# Antibody variants against a putative 6-pyruvoyl tetrahydrobiopterin synthase

Target, a putative 6-pyruvoyl tetrahydrobiopterin synthase from a viral metagenome: MIIGRVFHFDAAHHLPKHPGWCKNLHGHTWKVTVEVSGYINTETRMVMDLKDLKALVKGLLDVYDHQCLNDFMSMPTCEFLTLILHDGLQYLLPSGVKMHSIQVQEGEGGYAREEHC

Starting Fv, with heavy chain (HC) and light chain (LC) each numbered sequentially: VH: DVQLQESGPSLVKPSQTLSLTCSVTGDFVIIPLLSWIRKFPGNRLEYMGYVLDGIGTGYNPSLKSRISITRDTSKNQYYLDLNSVTTEDTATYYCANLDRGYWGQGTLVTVSA VL: DIVLTQSPATLSVTPGNSVSLSCRASQSINDSLHWYQQKSHESPRLLIKYASTRASGIPSRFRGRGRGTRFRLSINSVETEDFGMYFCQQSYDKLYTFGGGTKLEIK

Predicted starting complex, target first:
């Protein structure tokens, strides 16, 4: 069974090795879509409580919210941010729950997605 | 490609602190979740703990009073400190990102008087 | 702690034959079991994740199966490069644990 939530945070970045405008500091509202999978618990009838998923993801995103991503990584692309959030959530999820997918979108523009098949 | 490399002393005396460095090179500048694992003589593997970049750490309860895992954001390096070592801490130490299958080559640390 | 028990401790095989390695968990871990290979003087290499999914670049002769408490790793037509140690590892909870290993050696 797959469950998911959508999140947003605001952060600036620049891509120092990029040949165009992205080398200059600029900001986005980042959209993060998280999906997790597991068996439905027979007592709770849930994979996990969506409030607990919200708390875990917010705990990670709050580190970057209203920050410059370059303070945390040298080349903060959509792809690299996706990998960082994936690995963090994968480890922090409760027993029996695993990452299914994560998607990170720059504003209304491009996105990166990590998915387990 | 990502490469992890452990470094530090190969011999440590009992009661001292074992200190190791994990250096990350390649396509990723930072490993977001970096774990330390050790392999004892006789091939038993033990998960020691992790650092999650920007968020925090978690430790094996059997080591919690003696272990510290940290990182230097400016050098793309991660550190393991294990206090008050005994001969039972003799092992090959690895840094790794387990979920992605990246492991260092390991460094043997012998604890001996 | 979740204890993983691997059997047999040592498995001798002639290249070209097929083998199966066992890992048993002390409690249900659903499919949260992973298999590693470690050759002498090398780091562990991830073979199978989540019981049955081959990691990138792993030959199809490696196959995993199982769920709950009983898991197996099969190697069809063992090649000379396959000899070494094999470990299972669980990620069902945050305190990852490993099995004691199975040594695969030439007969």

All structures and binding effects described here were predicted by computation, not measured in a laboratory.

## Variant 1: HC R100I and LC Y50F

Mutating R to I at HC position 100 and Y to F at LC position 50 lowered predicted affinity relative to the starting design. HC R100, in CDR-H3, had formed salt bridges with target D87 and E114 and a hydrogen bond with H86. LC Y50 had hydrogen-bonded to target Q90. The variant could not be placed reliably, but losing the charge and the hydroxyl behind these interactions was a plausible cause.

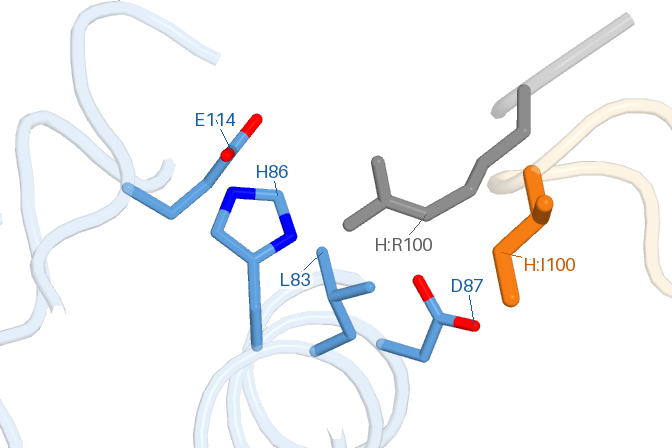
HC R100I near target L83, H86, D87 and E114, with the old side chain gray, the new one orange and target residues blue. Here and below, any dashes link polar atoms that lie close in one sampled model; the text counts only contacts that most of the models share.

## Variant 2: LC D31S and Y92R

Changing D to S at LC position 31 and Y to R at LC position 92 was expected to reduce affinity. LC D31, in CDR-L1, had made a salt bridge with target K98, while LC Y92, in CDR-L3, had rested against target S95 and G96. Serine could not supply the charge, and arginine lacked the ring, although without a dependable structure neither loss could be singled out.

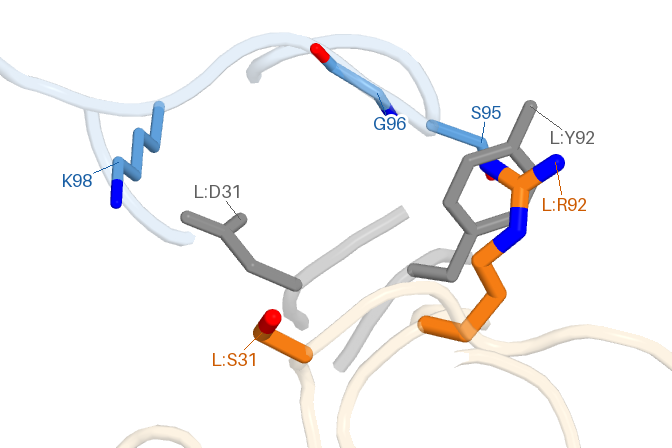
LC Y92R and D31S beside target S95, G96 and K98.

## Variant 3: HC L33R and I55V

With L to R at HC position 33 and I to V at HC position 55, predicted affinity was lower. HC L33, in CDR-H1, had touched target Y91, and HC I55, in CDR-H2, had touched target L60. The new binding mode was uncertain. Arginine may have crowded the first site, or the shorter valine may have covered less of the second.

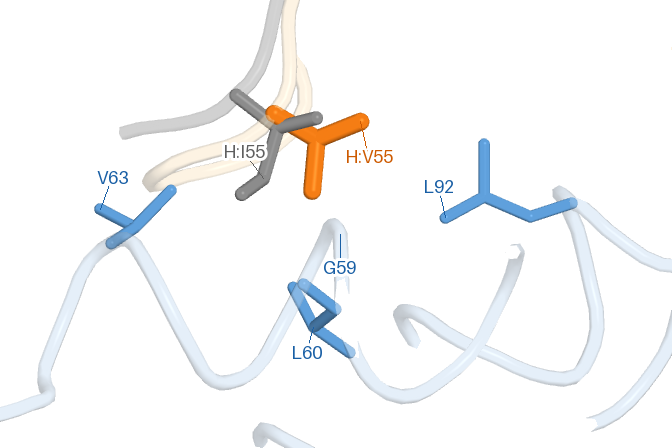
HC I55V near target G59, L60, V63 and L92.

## Variant 4: HC Y50F and N97R

Replacing Y with F at HC position 50 and N with R at HC position 97 left predicted affinity about the same. HC F50 kept the contact with target Y91, suggesting that the ring mattered more than the hydroxyl. HC R97 turned a hydrogen bond with target D87 into a salt bridge, with no net benefit for the pair. The starting design remained the running best.

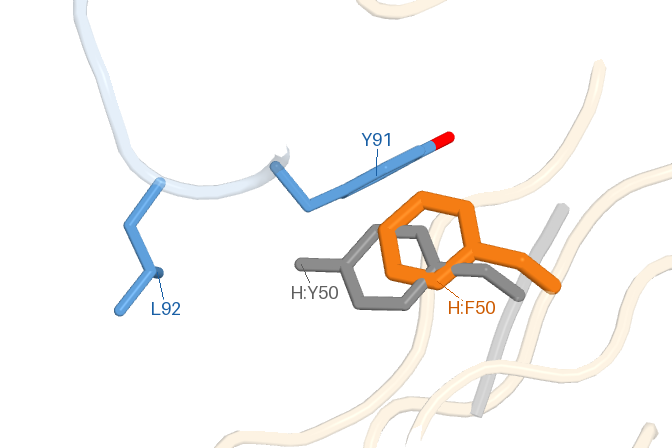
HC Y50F beside target Y91 and L92.

## Variant 5: HC L33S

The single mutation of L to S at HC position 33 was expected to enhance affinity. Serine still touched target Y91, and HC S35 gained a hydrogen bond to that tyrosine. HC D99 reached target Q90 but also came close to the like-charged D87, and LC Y92 lost a backbone hydrogen bond to target S95. The smaller side chain probably let Y91 settle closer to the HC, consistent with the lower predicted affinity of the variant carrying arginine here. This became the running best.

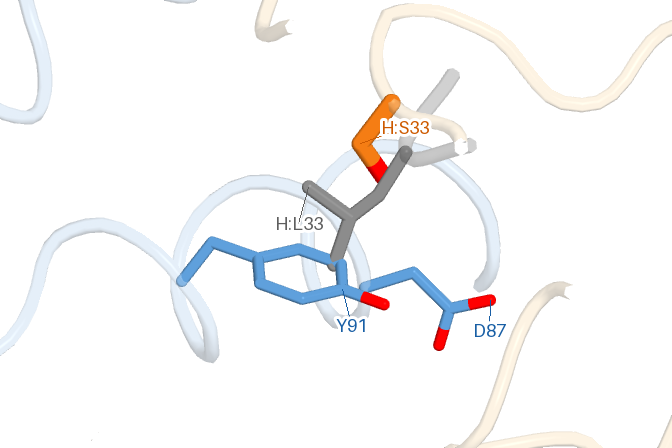
HC L33S near target D87 and Y91, with the old binder laid onto the new pose.

## Variant 6: HC P32H and LC D31M

Predicted affinity fell sharply with P to H at HC position 32 and D to M at LC position 31. The compact proline, in CDR-H1, had sat against target I84, and the aspartate had paired with target K98. No trustworthy complex emerged. A larger residue against the target helix, an altered loop shape or the missing charge could each have contributed.

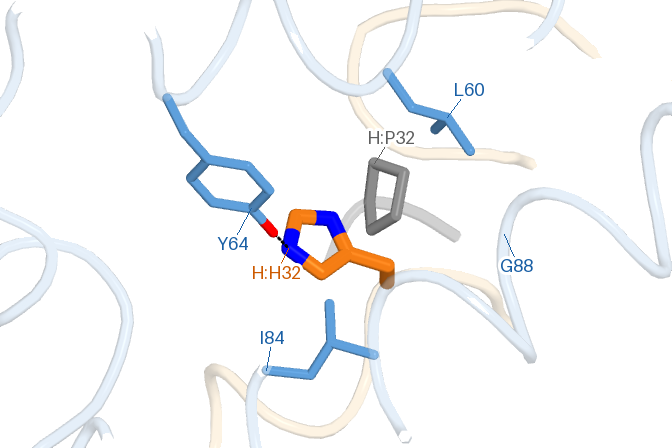
HC P32H among target L60, Y64, I84 and G88.

## Variant 7: HC D27I and LC D93L

Exchanging D for I at HC position 27 and D for L at LC position 93 gave lower predicted affinity. HC D27 had made a backbone hydrogen bond to target S74, and LC D93 had hydrogen-bonded to target S95. Hydrophobic side chains may have suited these polar surroundings poorly, though the variant's position on the target was unresolved.

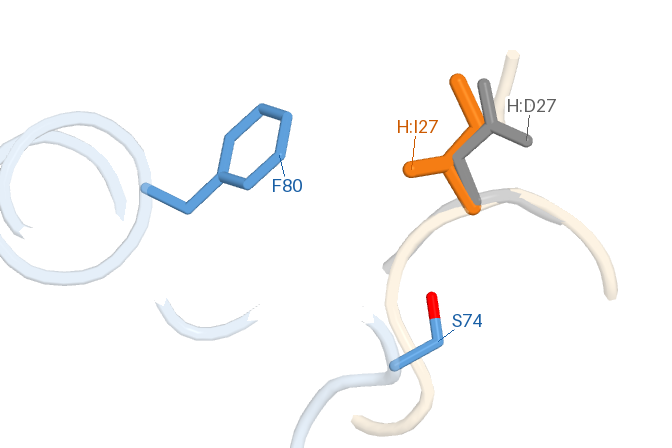
HC D27I near target S74 and F80, with the variant laid onto the earlier design's pose.

## Variant 8: LC Y96G

On its own, Y to G at LC position 96 was expected to reduce affinity. This CDR-L3 tyrosine had lain against target Y91. Although the new complex was too uncertain to inspect, removing the whole side chain probably opened a gap beside that ring.

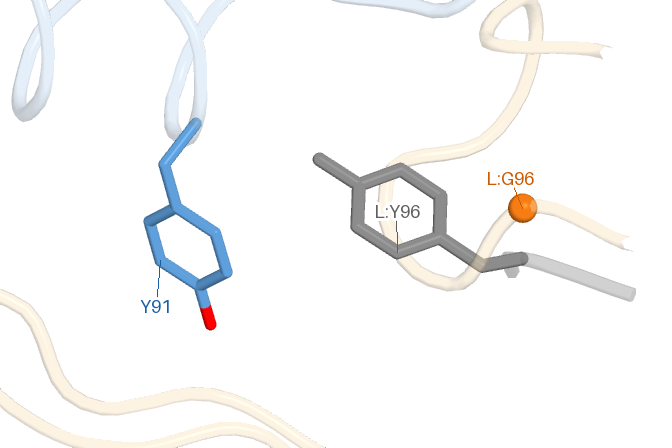
LC Y96G beside target Y91.

## Variant 9: HC I30S and D53Y

Predicted affinity was higher with I to S at HC position 30 and D to Y at HC position 53. HC I30 had made no consistent contact, and serine only grazed target F80. In CDR-H2, HC D53 had merely brushed target V63, whereas tyrosine nestled against M73, F80 and I84. LC K94 also gained a hydrogen bond to the backbone of target V97, while HC D99 lost contact with Q90.

An aromatic ring suited this hydrophobic patch, which offered a likely explanation, although neither mutation was tested alone. Both joined HC S33 in the running best.

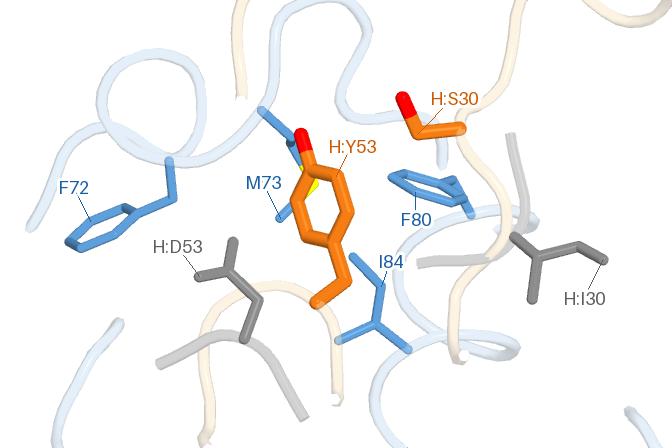
HC D53Y and I30S near target F72, M73, F80 and I84, with the old binder laid onto the new pose.

## Variant 10: HC N97D and LC Y96K

Mutating N to D at HC position 97 and Y to K at LC position 96 was expected to reduce affinity greatly. HC N97 had hydrogen-bonded to target D87, which an aspartate would tend to repel. Lysine, like glycine before it, removed the LC ring that had met target Y91. Both explanations remained tentative because no clear binding mode was found.

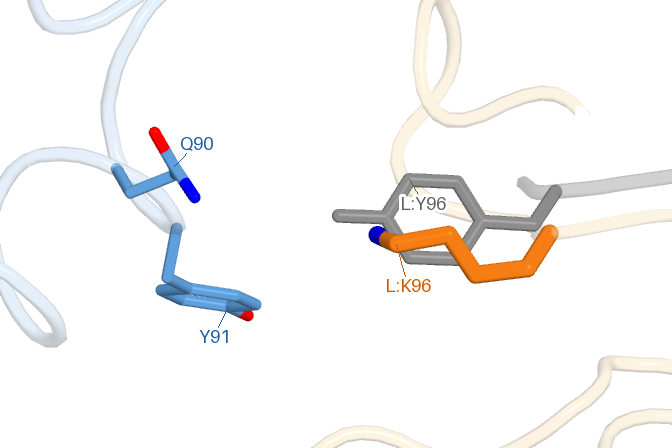
LC Y96K near target Q90 and Y91.

## Variant 11: HC D99T and LC D31G

The combination of D to T at HC position 99 and D to G at LC position 31 had much lower predicted affinity. Threonine, in CDR-H3, touched target D87 without the former like-charge pairing. However, glycine gave up the salt bridge to target K98, and LC K94 lost its contact with target L93 and its hydrogen bonds to the Q90 and V97 backbones. These losses apparently outweighed any relief of repulsion.

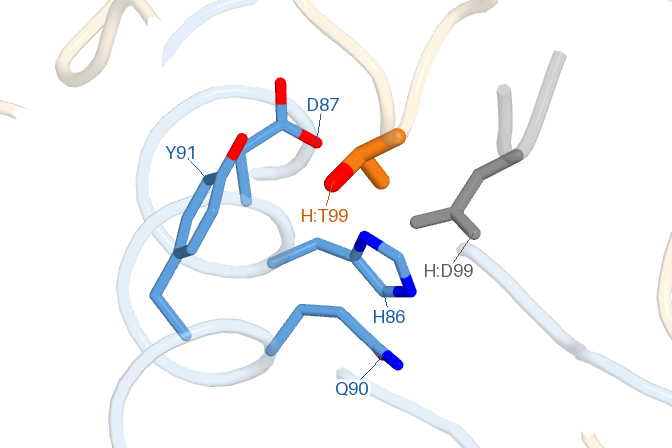
HC D99T near target H86, D87, Q90 and Y91.

## Variant 12: HC I55F and T57S

Changing I to F at HC position 55 and T to S at HC position 57 was expected to enhance affinity greatly. Where isoleucine had reached only target L60, phenylalanine also met Y64 and L85. HC position 57 made no lasting contact before or after, and LC K94 gained contact with target Y91.

The larger ring probably filled the hydrophobic space between target helices more completely, in keeping with the lower predicted affinity of the valine-bearing variant. Its effect was not isolated, however, and both mutations entered the running best.

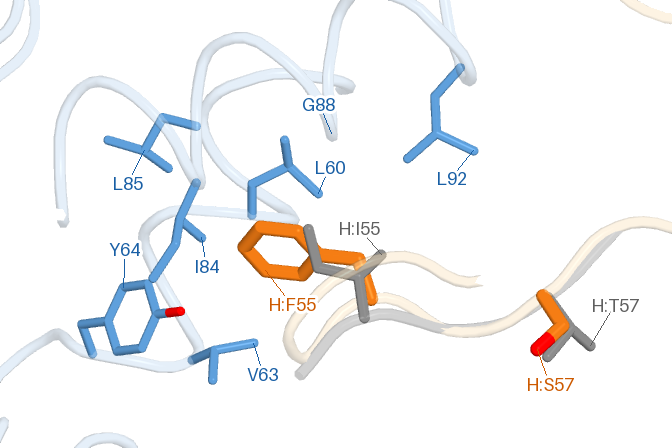
HC I55F and T57S with target L60, V63, Y64, I84, L85, G88 and L92.

## Variant 13: HC P32W and LC K94E

With P to W at HC position 32 and K to E at LC position 94, predicted affinity was far lower. Proline had fitted against target L83, I84 and D87. Tryptophan touched F80 and I84 and hydrogen-bonded to Y64, but the antibody now sat differently on the target. Glutamate kept none of the lysine's contacts, including its hydrogen bonds to the target Q90 and V97 backbones. Excess bulk, or a negative charge facing backbone carbonyls, may have displaced the antibody.

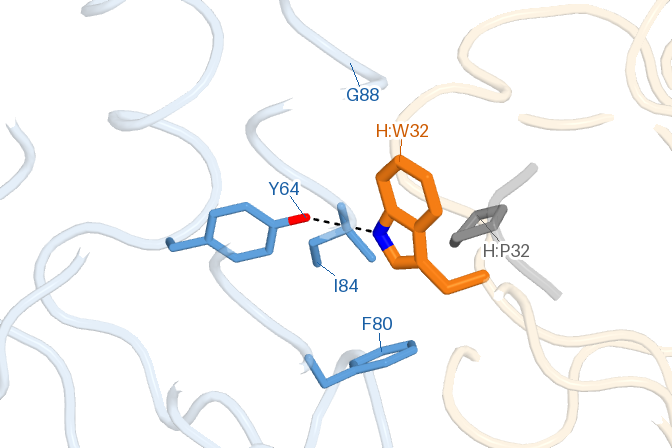
HC P32W near target Y64, F80, I84 and G88, with the old binder laid onto the new pose.

## Variant 14: LC S32F and A55E

Predicted affinity was essentially unchanged by S to F at LC position 32 and A to E at LC position 55. Neither original residue had engaged the target, nor did the glutamate in CDR-L2. Phenylalanine, in CDR-L1, reached target G96, V97 and K98. Meanwhile, LC D31 traded its K98 salt bridge for contact with target Y39, and LC Y50 lost its hydrogen bond to Q90. The gains and losses may have cancelled, and the running best stood.

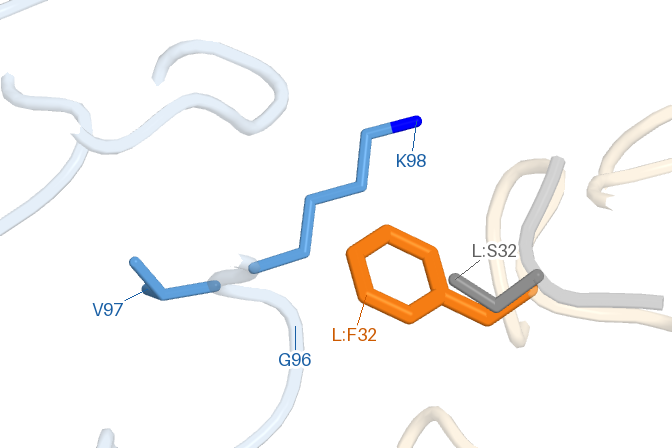
LC S32F beside target G96, V97 and K98.

## Variant 15: HC D99L and LC S32F

Pairing D to L at HC position 99 with S to F at LC position 32 made little difference to predicted affinity. Leucine removed the like charge near target D87 and touched D87, Q90 and Y91. Phenylalanine again met target G96, V97 and K98, while HC L52 lost contact with target L92. The contacts did not clearly explain the lack of gain, and neither mutation was kept.

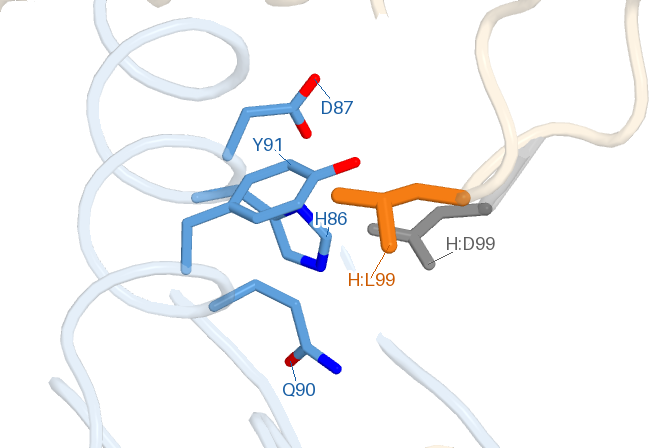
HC D99L near target H86, D87, Q90 and Y91.

## Variant 16: LC D31Y

Mutating only D to Y at LC position 31 lowered predicted affinity steeply. Tyrosine touched and hydrogen-bonded to target Y39, but the K98 salt bridge disappeared. So did the hydrogen bonds from HC R100 to target H86 and from LC K94 to the V97 backbone. New links from HC Y53 to the target F72 backbone and from HC F55 to G88 did not compensate.

Every variant replacing LC D31 had lower predicted affinity, suggesting that a small acidic residue suited this site. The salt bridge was probably not the whole reason, since variant 14 had lost it with little net change.

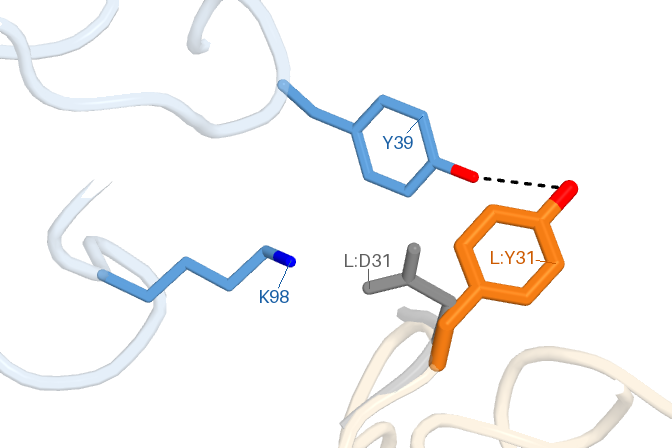
LC D31Y near target Y39 and K98.

## Variant 17: HC D99L and LC A55E

Combining D to L at HC position 99 with A to E at LC position 55 left predicted affinity roughly level. Leucine again touched target D87, Q90 and Y91, while LC position 55 stayed out of contact. The like-charge pairing of HC D99 with target D87 therefore seemed to cost little, and the running best was retained.

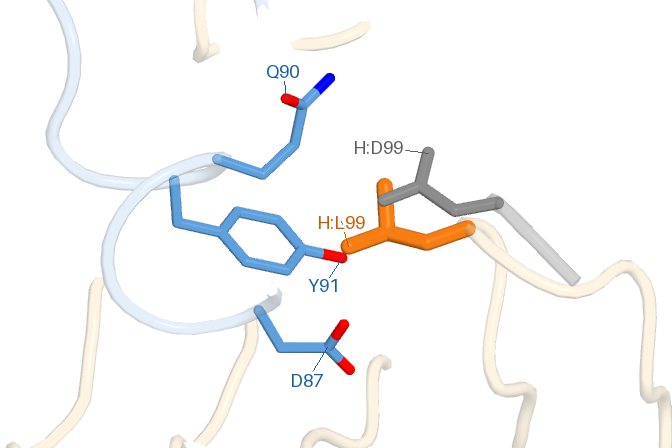
HC D99L beside target D87, Q90 and Y91.

## The resulting design

Variant 12 was the overall best, with far higher predicted affinity than the start and a confidently modelled interface. It carried HC I30S, L33S, D53Y, I55F and T57S, with the LC unchanged.

Its sequence: VH: DVQLQESGPSLVKPSQTLSLTCSVTGDFVSIPSLSWIRKFPGNRLEYMGYVLYGFGSGYNPSLKSRISITRDTSKNQYYLDLNSVTTEDTATYYCANLDRGYWGQGTLVTVSA VL: DIVLTQSPATLSVTPGNSVSLSCRASQSINDSLHWYQQKSHESPRLLIKYASTRASGIPSRFRGRGRGTRFRLSINSVETEDFGMYFCQQSYDKLYTFGGGTKLEIK

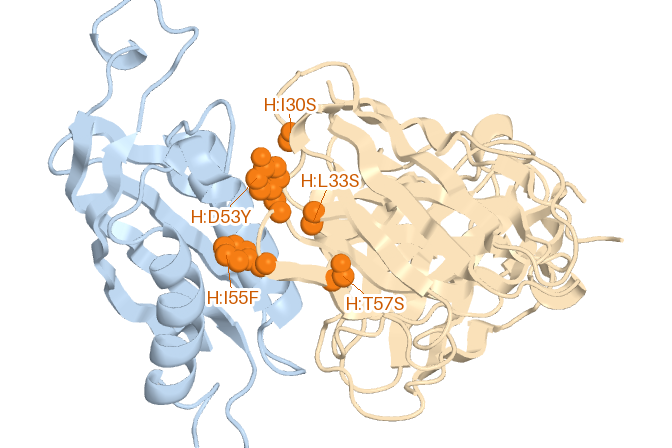
The whole final complex, with the target pale blue, the binder pale orange and side chains that differ from the start as orange spheres.

## What the predictions favored against this target

The predictions favored aromatic CDR-H2 side chains on the target's hydrophobic surface: HC Y53 against M73, F80 and I84, and HC F55 against L60, Y64 and L85, though each arrived with a partner mutation. Around target Y91, they favored a small residue at HC position 33, a hydrogen bond from HC S35, and rings at HC position 50 and LC position 96.

They also favored keeping complementary polar groups: HC R100 facing target D87 and E114, LC D31 facing K98, and LC K94 reaching the Q90 and V97 backbones. Only LC D31 among these was mutated alone.

The changes to avoid, often judged from paired mutations, were bulk at HC positions 32 and 33, an acid at HC position 97 or LC position 94, and loss of HC R100, LC D31 or LC Y96. Extra contact from HC L99 or LC F32 brought no predicted gain in the combinations tried.